Nanobody design against an Ancylostoma endonuclease/exonuclease/phosphatase domain-containing protein

The target was an endonuclease/exonuclease/phosphatase domain-containing protein from the hookworm Ancylostoma, and the sequence used may represent a single domain of it.

Target sequence: MMTICTFNARTLASEASIEDLMVQARKIRYDVIGLTETRRHRPLNATFDTGEELFLGTCDSRGVGGVGVLVNTNLAMNIDSFEQLTTRIGRLRLRRCGSMLFLTVFVA

Starting nanobody (VHH, 123 residues): QVQLQESGGGLVQAGGSLRVSCAASGRTSSRDAYAWFRQAPGKEREFLAAMNYRGRASYGDSVRGRFTISRDYAKNSVDLQLDGLRPEDTAVYYCAAFSGYYTTTNEEYYDYWGQGTQVTVSS

Residues are numbered sequentially along each chain, without an antibody numbering scheme. The target's site centred on a strand running from Leu44 to Phe48. A loop bearing Arg40, Arg42 and Pro43 led into the strand, Asp49 followed it, and a helix carrying Glu15, Ile18 and Glu19 lay alongside. The starting nanobody laid CDR3 along the strand and brought CDR2 up to Asp49.

All structures were computed, and every effect described here reflects a model's assessment of the interface rather than a measurement. Each mutant was made from, and compared with, the best design at that point, called the template. All mutations were in the nanobody.

1. Tyr101→His + Thr103→His + Glu108→Trp, all in CDR3, was predicted to strengthen binding. Glu108 had only grazed the target's Arg42 and Pro43, whereas Trp108 packed against both, as a broad indole can against a proline ring and an arginine side chain. His103 kept the main-chain hydrogen bond to the target's Thr47 and added packing on that residue. His101 gave up the tyrosine's contacts with the target's Glu19 and Phe48, and instead bonded to Asp49, backbone to backbone. The added packing may explain the gain, but no single mutation could be credited. This mutant became the template.

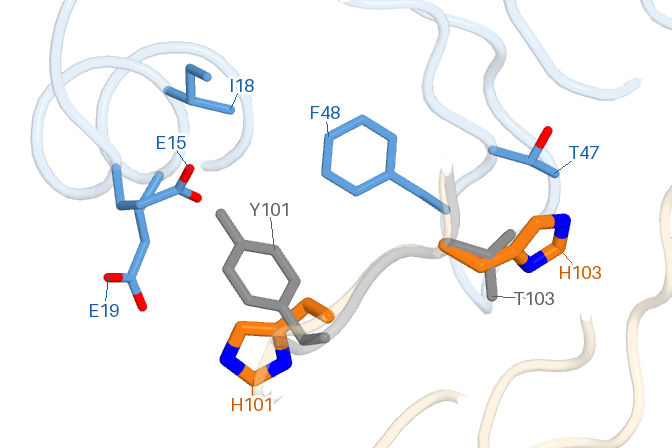
Tyr101→His and Thr103→His near the target's Glu19, Thr47 and Phe48, with old side chains in gray, new ones in orange and target residues in blue. Throughout, dashed lines are the polar contacts of just the one model drawn; a bond that most other predictions lack is treated as absent in the text.

2. Asn52→Arg, in CDR2, was predicted to strengthen binding greatly. Asn52 had packed on the target's Asp49, and arginine kept that packing while forming a salt bridge with the carboxylate. Pairing this acidic loop residue with a positive charge was the likely source of the gain. Other contacts shifted too: the nanobody's Tyr53 and Arg54 stopped packing on Asp49, Arg56 drew away from the target's Gly51, and His101 gained packing and a hydrogen bond with the target's Glu19. Arg52 was carried forward in the new template.

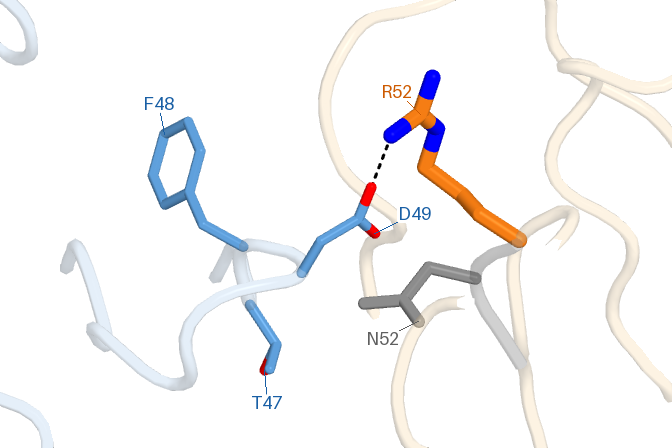
Asn52→Arg beside the target's Thr47, Phe48 and Asp49.

3. Thr105→Asn, in CDR3, left predicted binding essentially unchanged. Thr105 had paired its backbone with that of the target's Asn45, and Asn105 still hydrogen-bonded to that residue. Either small polar side chain seemed acceptable at this point along the strand. The template kept threonine.

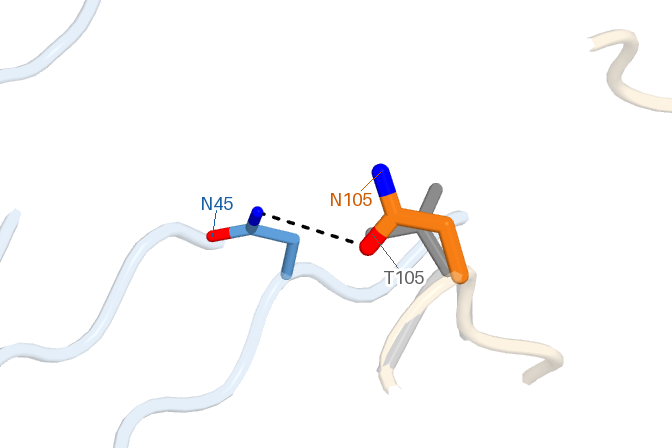
Thr105→Asn next to the target's Asn45.

4. Tyr102→Ile, in CDR3, was predicted to weaken binding sharply. Tyr102 had bridged the target's helix and strand, packing on Glu15, Ile18, Leu44, Ala46 and Phe48 and hydrogen-bonding to Glu15. The mutant could not be placed on the target with confidence, so its own contacts were unknown. Isoleucine is hydrophobic but shorter, branched and without a hydroxyl, and probably could neither fill the same space nor satisfy the glutamate. It was not kept.

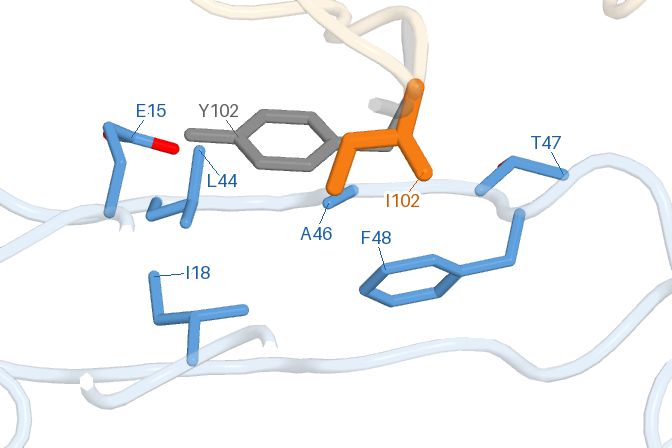
Tyr102→Ile, laid onto the template's pose, among the target's Glu15, Ile18, Leu44, Ala46 and Phe48.

5. Gly55→Arg + Asn106→Ile + Tyr109→Glu was predicted to weaken binding substantially. In CDR2, Arg55 formed a salt bridge with the target's Asp49, which glycine had scarcely reached. In CDR3, Ile106 still packed on the target's Leu44 but lost asparagine's hydrogen bond to the Asn45 backbone. Glu109 also stayed on Leu44 and formed a salt bridge with the target's Arg40, but it lost the tyrosine's packing on Arg40 and Pro43 and its bonds to the Arg42 and Pro43 backbone. It also sat near the like charge of the target's Glu15.

Nearby, the nanobody's Thr105 and Trp108 lost their hydrogen bonds to the target's backbone. The new salt bridges apparently could not offset the repulsion and the loosening of CDR3, although the mutations were not tested separately. The template was retained.

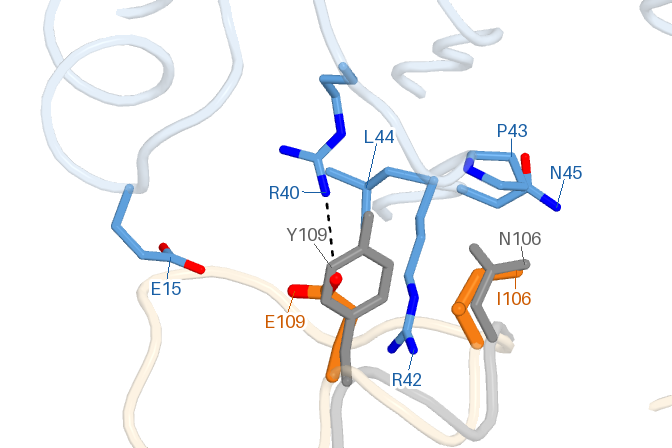
Tyr109→Glu and Asn106→Ile with the target's Glu15, Arg40, Arg42, Pro43, Leu44 and Asn45.

6. With Tyr102→Lys, predicted binding was far weaker, and no reliable pose emerged. Lysine could in principle pair with the target's Glu15, the tyrosine's hydrogen-bond partner. However, a thin, flexible, charged chain was probably a poor substitute for a ring lying against Ile18, Leu44, Ala46 and Phe48. Tyrosine stayed.

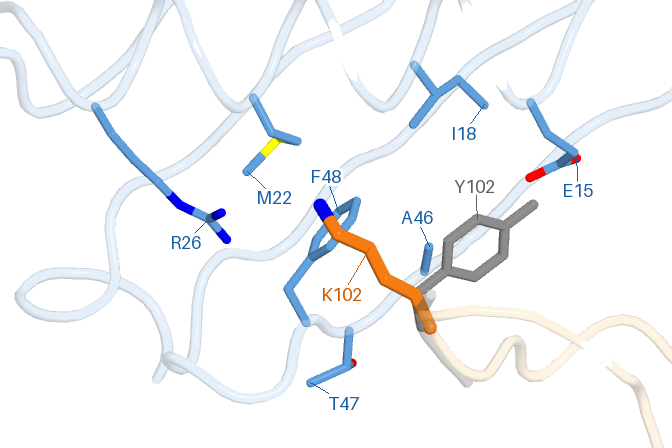
Tyr102→Lys, overlaid on the template's pose, with the target's Glu15, Ile18, Ala46 and Phe48.

7. Arg56→Tyr + Tyr102→Gln + His103→Thr was predicted to weaken binding markedly. In the template, Arg56 of CDR2 had only brushed the target's Asp49, while His103 had bonded to and packed on Thr47. The model found no dependable placement for the mutant. Glutamine can form hydrogen bonds but lacks an aromatic face, and the single mutants at 102 suggested that losing the tyrosine could have been enough. The other mutations could not be judged, and none was kept.

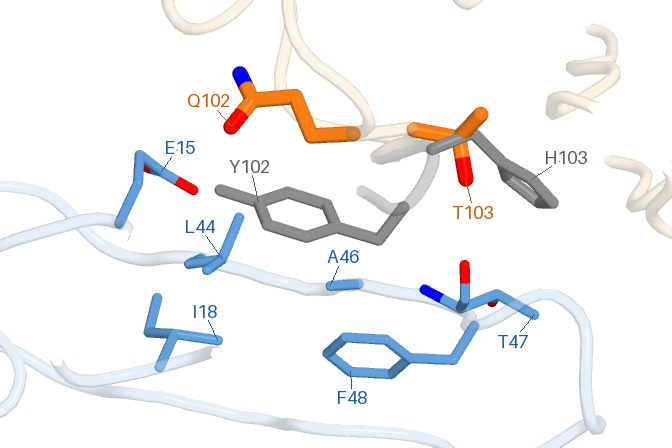
Tyr102→Gln and His103→Thr, laid onto the template's pose, near the target's Glu15, Leu44, Thr47 and Phe48.

8. A large drop in predicted binding followed Tyr102→Leu + Thr104→Val + Thr105→Tyr, and the pose was uncertain. Leucine removed the ring and hydroxyl that had engaged the target's helix and strand. Thr104 had packed on the target's Leu44 and bonded to the Asn45 backbone, and valine has a similar shape but no hydroxyl. Tyr105 added bulk where threonine had paired with the strand. Any of these might have contributed, and the template stood.

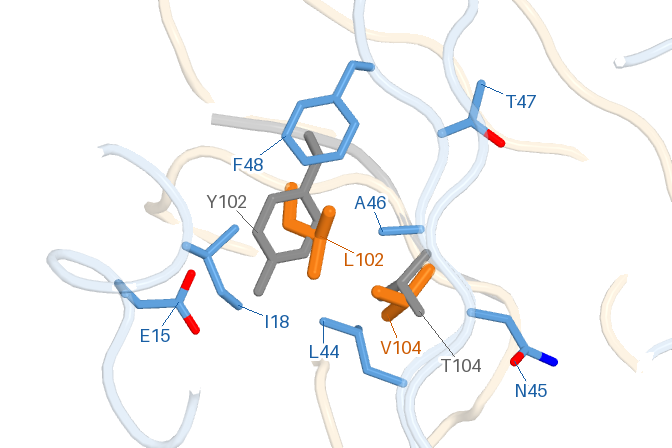
Tyr102→Leu and Thr104→Val, placed on the template's pose, beside the target's Glu15, Leu44, Asn45, Ala46 and Phe48.

9. His103→Ser + Asn106→Thr + Trp108→Met was predicted to weaken binding considerably. Ser103 preserved the main-chain bond to the target's Thr47 but not the packing. Thr106 made only glancing contact, where asparagine had packed on Leu44 and bonded to the Asn45 backbone. Met108 still rested on the target's Arg42 but lost both the packing and the hydrogen bond at Pro43. The nanobody's Ser58 also lost its bond to Thr47, and Tyr109 lost part of its hold on Arg40 and Arg42. Smaller side chains seemed to have thinned the interface all along CDR3, so the mutant was set aside.

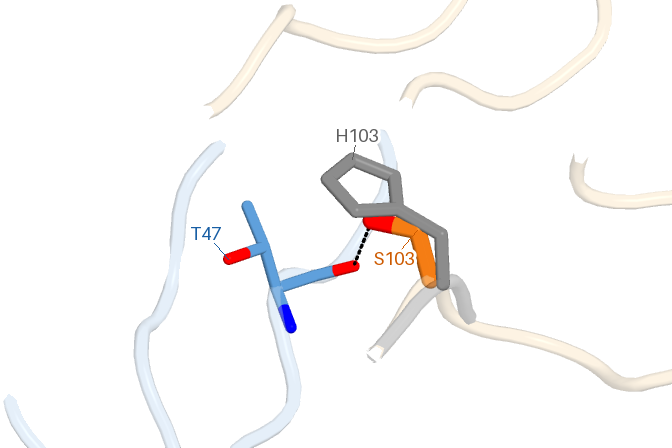
His103→Ser against the target's Thr47.

10. Thr104→Ser made no appreciable difference to predicted binding. Serine kept the hydrogen bond to the target's Asn45 backbone and, lacking the methyl group, no longer packed on Leu44. That packing therefore appeared dispensable. The nanobody's Tyr109 also lost its contacts with Arg40 and its bond to the Arg42 backbone at no evident cost, while Arg56 gained packing on the target's Gly51. The template kept Thr104.

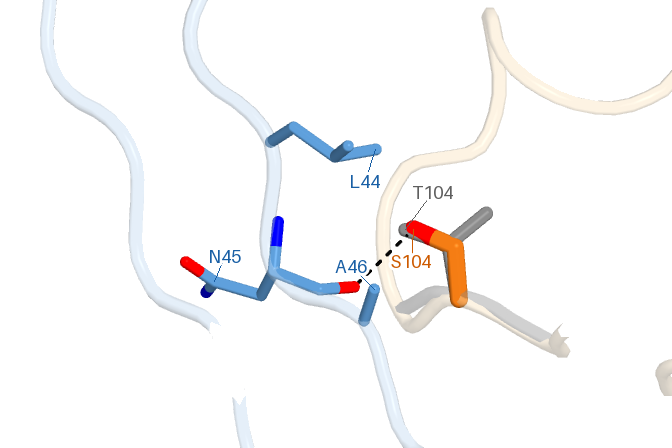
Thr104→Ser alongside the target's Leu44, Asn45 and Ala46.

11. Tyr102→Lys + Thr104→His + Tyr109→Met was predicted to weaken binding severely, and the model could not settle on a pose. Histidine replaced a small hydroxyl side chain next to the target's Asn45, and methionine could not reproduce the hydrogen bonds that Tyr109 had made with the Arg40 to Pro43 loop. Because Lys102 alone had caused a large predicted loss, this mutant revealed little about the other positions. It was dropped.

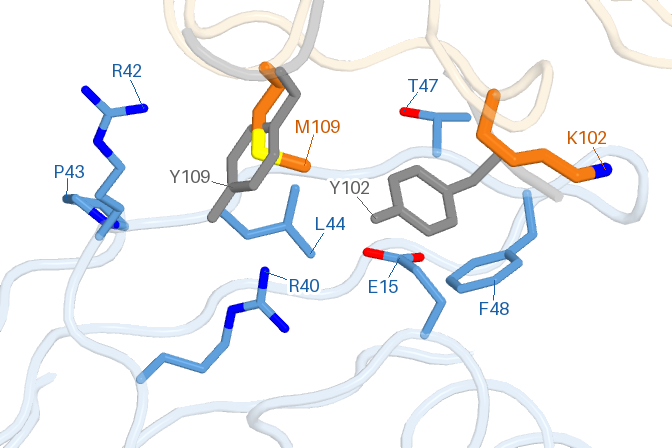
Tyr102→Lys and Tyr109→Met, laid onto the template's pose, with the target's Glu15, Arg40, Pro43, Leu44 and Phe48.

12. For His101→Gly + Tyr102→Phe + His103→Tyr, predicted binding fell steeply, with no trustworthy pose. Glycine removed the side chain that had bonded to and packed on the target's Glu19, and may have made CDR3 more flexible. Phenylalanine kept the ring at 102 but lacked the hydroxyl for Glu15, and tyrosine enlarged the residue that had lain on Thr47. The result was consistent with a role for the Tyr102 hydroxyl, but the accompanying mutations left that unproven. The template did not change.

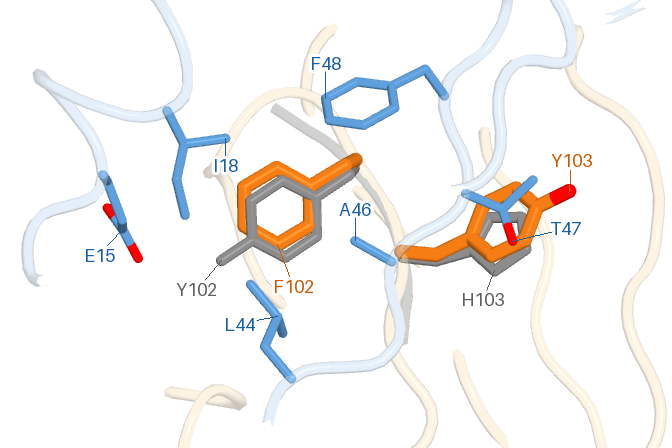
Tyr102→Phe and His103→Tyr near the target's Glu15, Ile18, Ala46, Thr47 and Phe48.

13. His103→Ala + Asn106→Trp + Trp108→Ser was predicted to weaken binding greatly. Alanine and serine stripped away the rings that had covered the target's Thr47, Arg42 and Pro43, while tryptophan put a large group where Asn106 had fitted against Leu44 and the Asn45 backbone. No credible pose was obtained, so lost packing and crowding remained only possible causes. As in mutant 9, Tyr102 alone did not preserve predicted binding, and the mutations were discarded.

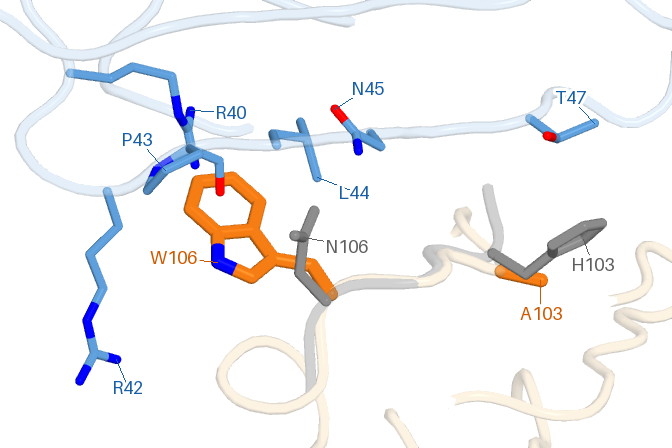
Asn106→Trp and His103→Ala, overlaid on the template's pose, with the target's Pro43, Leu44, Asn45 and Thr47.

14. His101→Arg, in CDR3, was predicted to strengthen binding. Histidine had packed on the target's Glu19 and hydrogen-bonded to it, and arginine kept the packing while forming a salt bridge. A long side chain with a full positive charge probably suited this helix glutamate better than a mostly neutral imidazole. The mutant became the template.

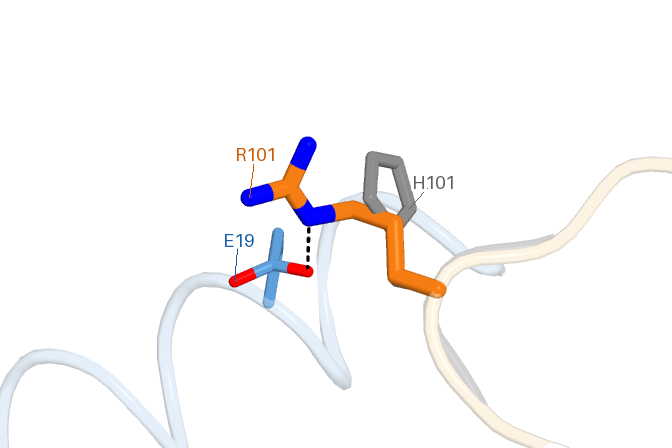
His101→Arg facing the target's Glu19.

15. Arg56→Val + Thr104→Leu + Tyr109→Lys was predicted to weaken binding by a wide margin, and its placement was unreliable. Arg56 had only skimmed the target's Asp49, Gly51, Thr73 and Ala76. Leucine could not supply the side-chain hydrogen bond to the Asn45 backbone available to threonine or serine. Lysine removed the ring that had packed on Pro43 and Leu44, and may have brought a positive charge near the target's Arg40 and Arg42. The CDR3 mutations were the likelier causes, though neither was isolated. None was carried forward.

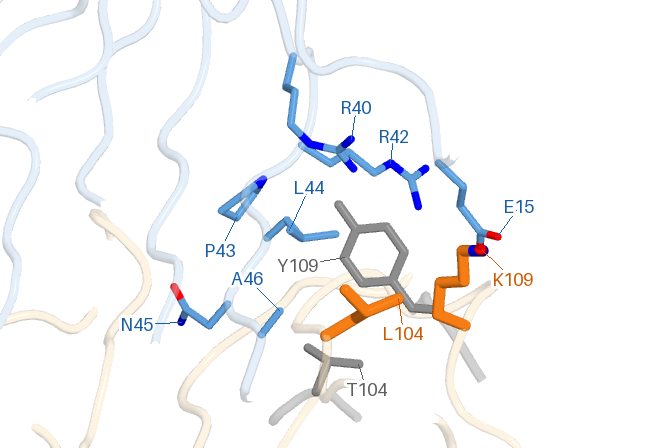
Tyr109→Lys and Thr104→Leu with the target's Arg40, Arg42, Pro43, Leu44 and Asn45.

16. Tyr102→Ser was predicted to weaken binding drastically, again without a well-defined pose. Serine has a hydroxyl, but was presumably too short to reach the target's Glu15 or to cover Leu44, Ala46 and Phe48. The template kept its tyrosine.

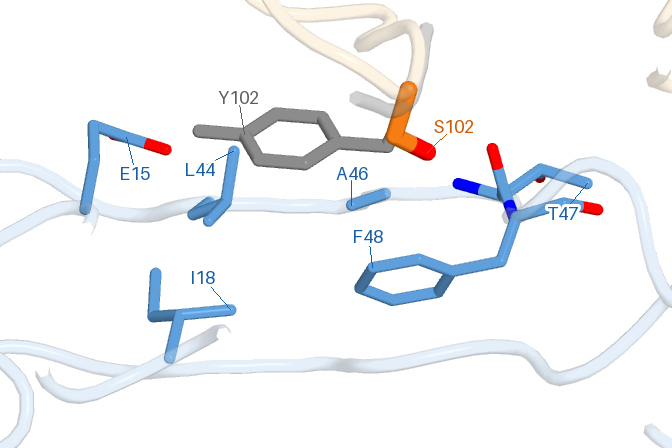
Tyr102→Ser, laid onto the template's pose, among the target's Glu15, Leu44, Ala46 and Phe48.

The best design overall was mutant 14, which differed from the start by Asn52→Arg + Tyr101→Arg + Thr103→His + Glu108→Trp. It was predicted to bind far more strongly than the starting nanobody, although its modelled interface was only moderately confident.

Final sequence: QVQLQESGGGLVQAGGSLRVSCAASGRTSSRDAYAWFRQAPGKEREFLAAMRYRGRASYGDSVRGRFTISRDYAKNSVDLQLDGLRPEDTAVYYCAAFSGRYHTTNEWYYDYWGQGTQVTVSS

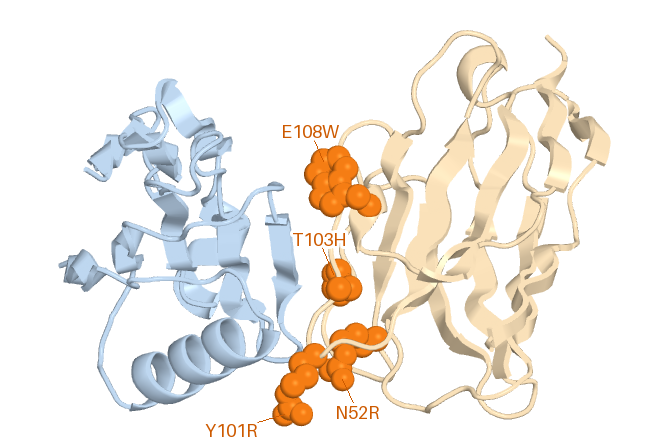
The whole final complex, with the target in pale blue, the nanobody in pale orange and the side chains that differ from the start as orange spheres.

Against this target, the predictions favored tyrosine at nanobody position 102, with its ring on the target's Leu44, Ala46 and Phe48 and its hydroxyl at Glu15. They also favored arginine at 52 and 101, facing the target's Asp49 and Glu19. Each arginine improved predicted binding as a single mutation, with the larger gain at 52.

Along the target's strand, the preferred designs paired the backbone of nanobody residues 103 and 105 with Thr47 and Asn45, and used small polar residues at 104 to 106. Serine was tolerated at 104 and asparagine at 105. His103 on Thr47, Asn106 on Leu44 and Asn45, and the aromatic Trp108 and Tyr109 on the loop around Pro43 were also favored, though that evidence came only from combined mutations.

The predictions argued most clearly against replacing Tyr102, where isoleucine, lysine and serine each sufficed for a large loss. Less directly, they disfavored hydrophobic or bulky residues at 104 and 106, smaller residues at 103 and 108, and a charge of either sign at 109, which lay near both the target's Arg40 and its Glu15.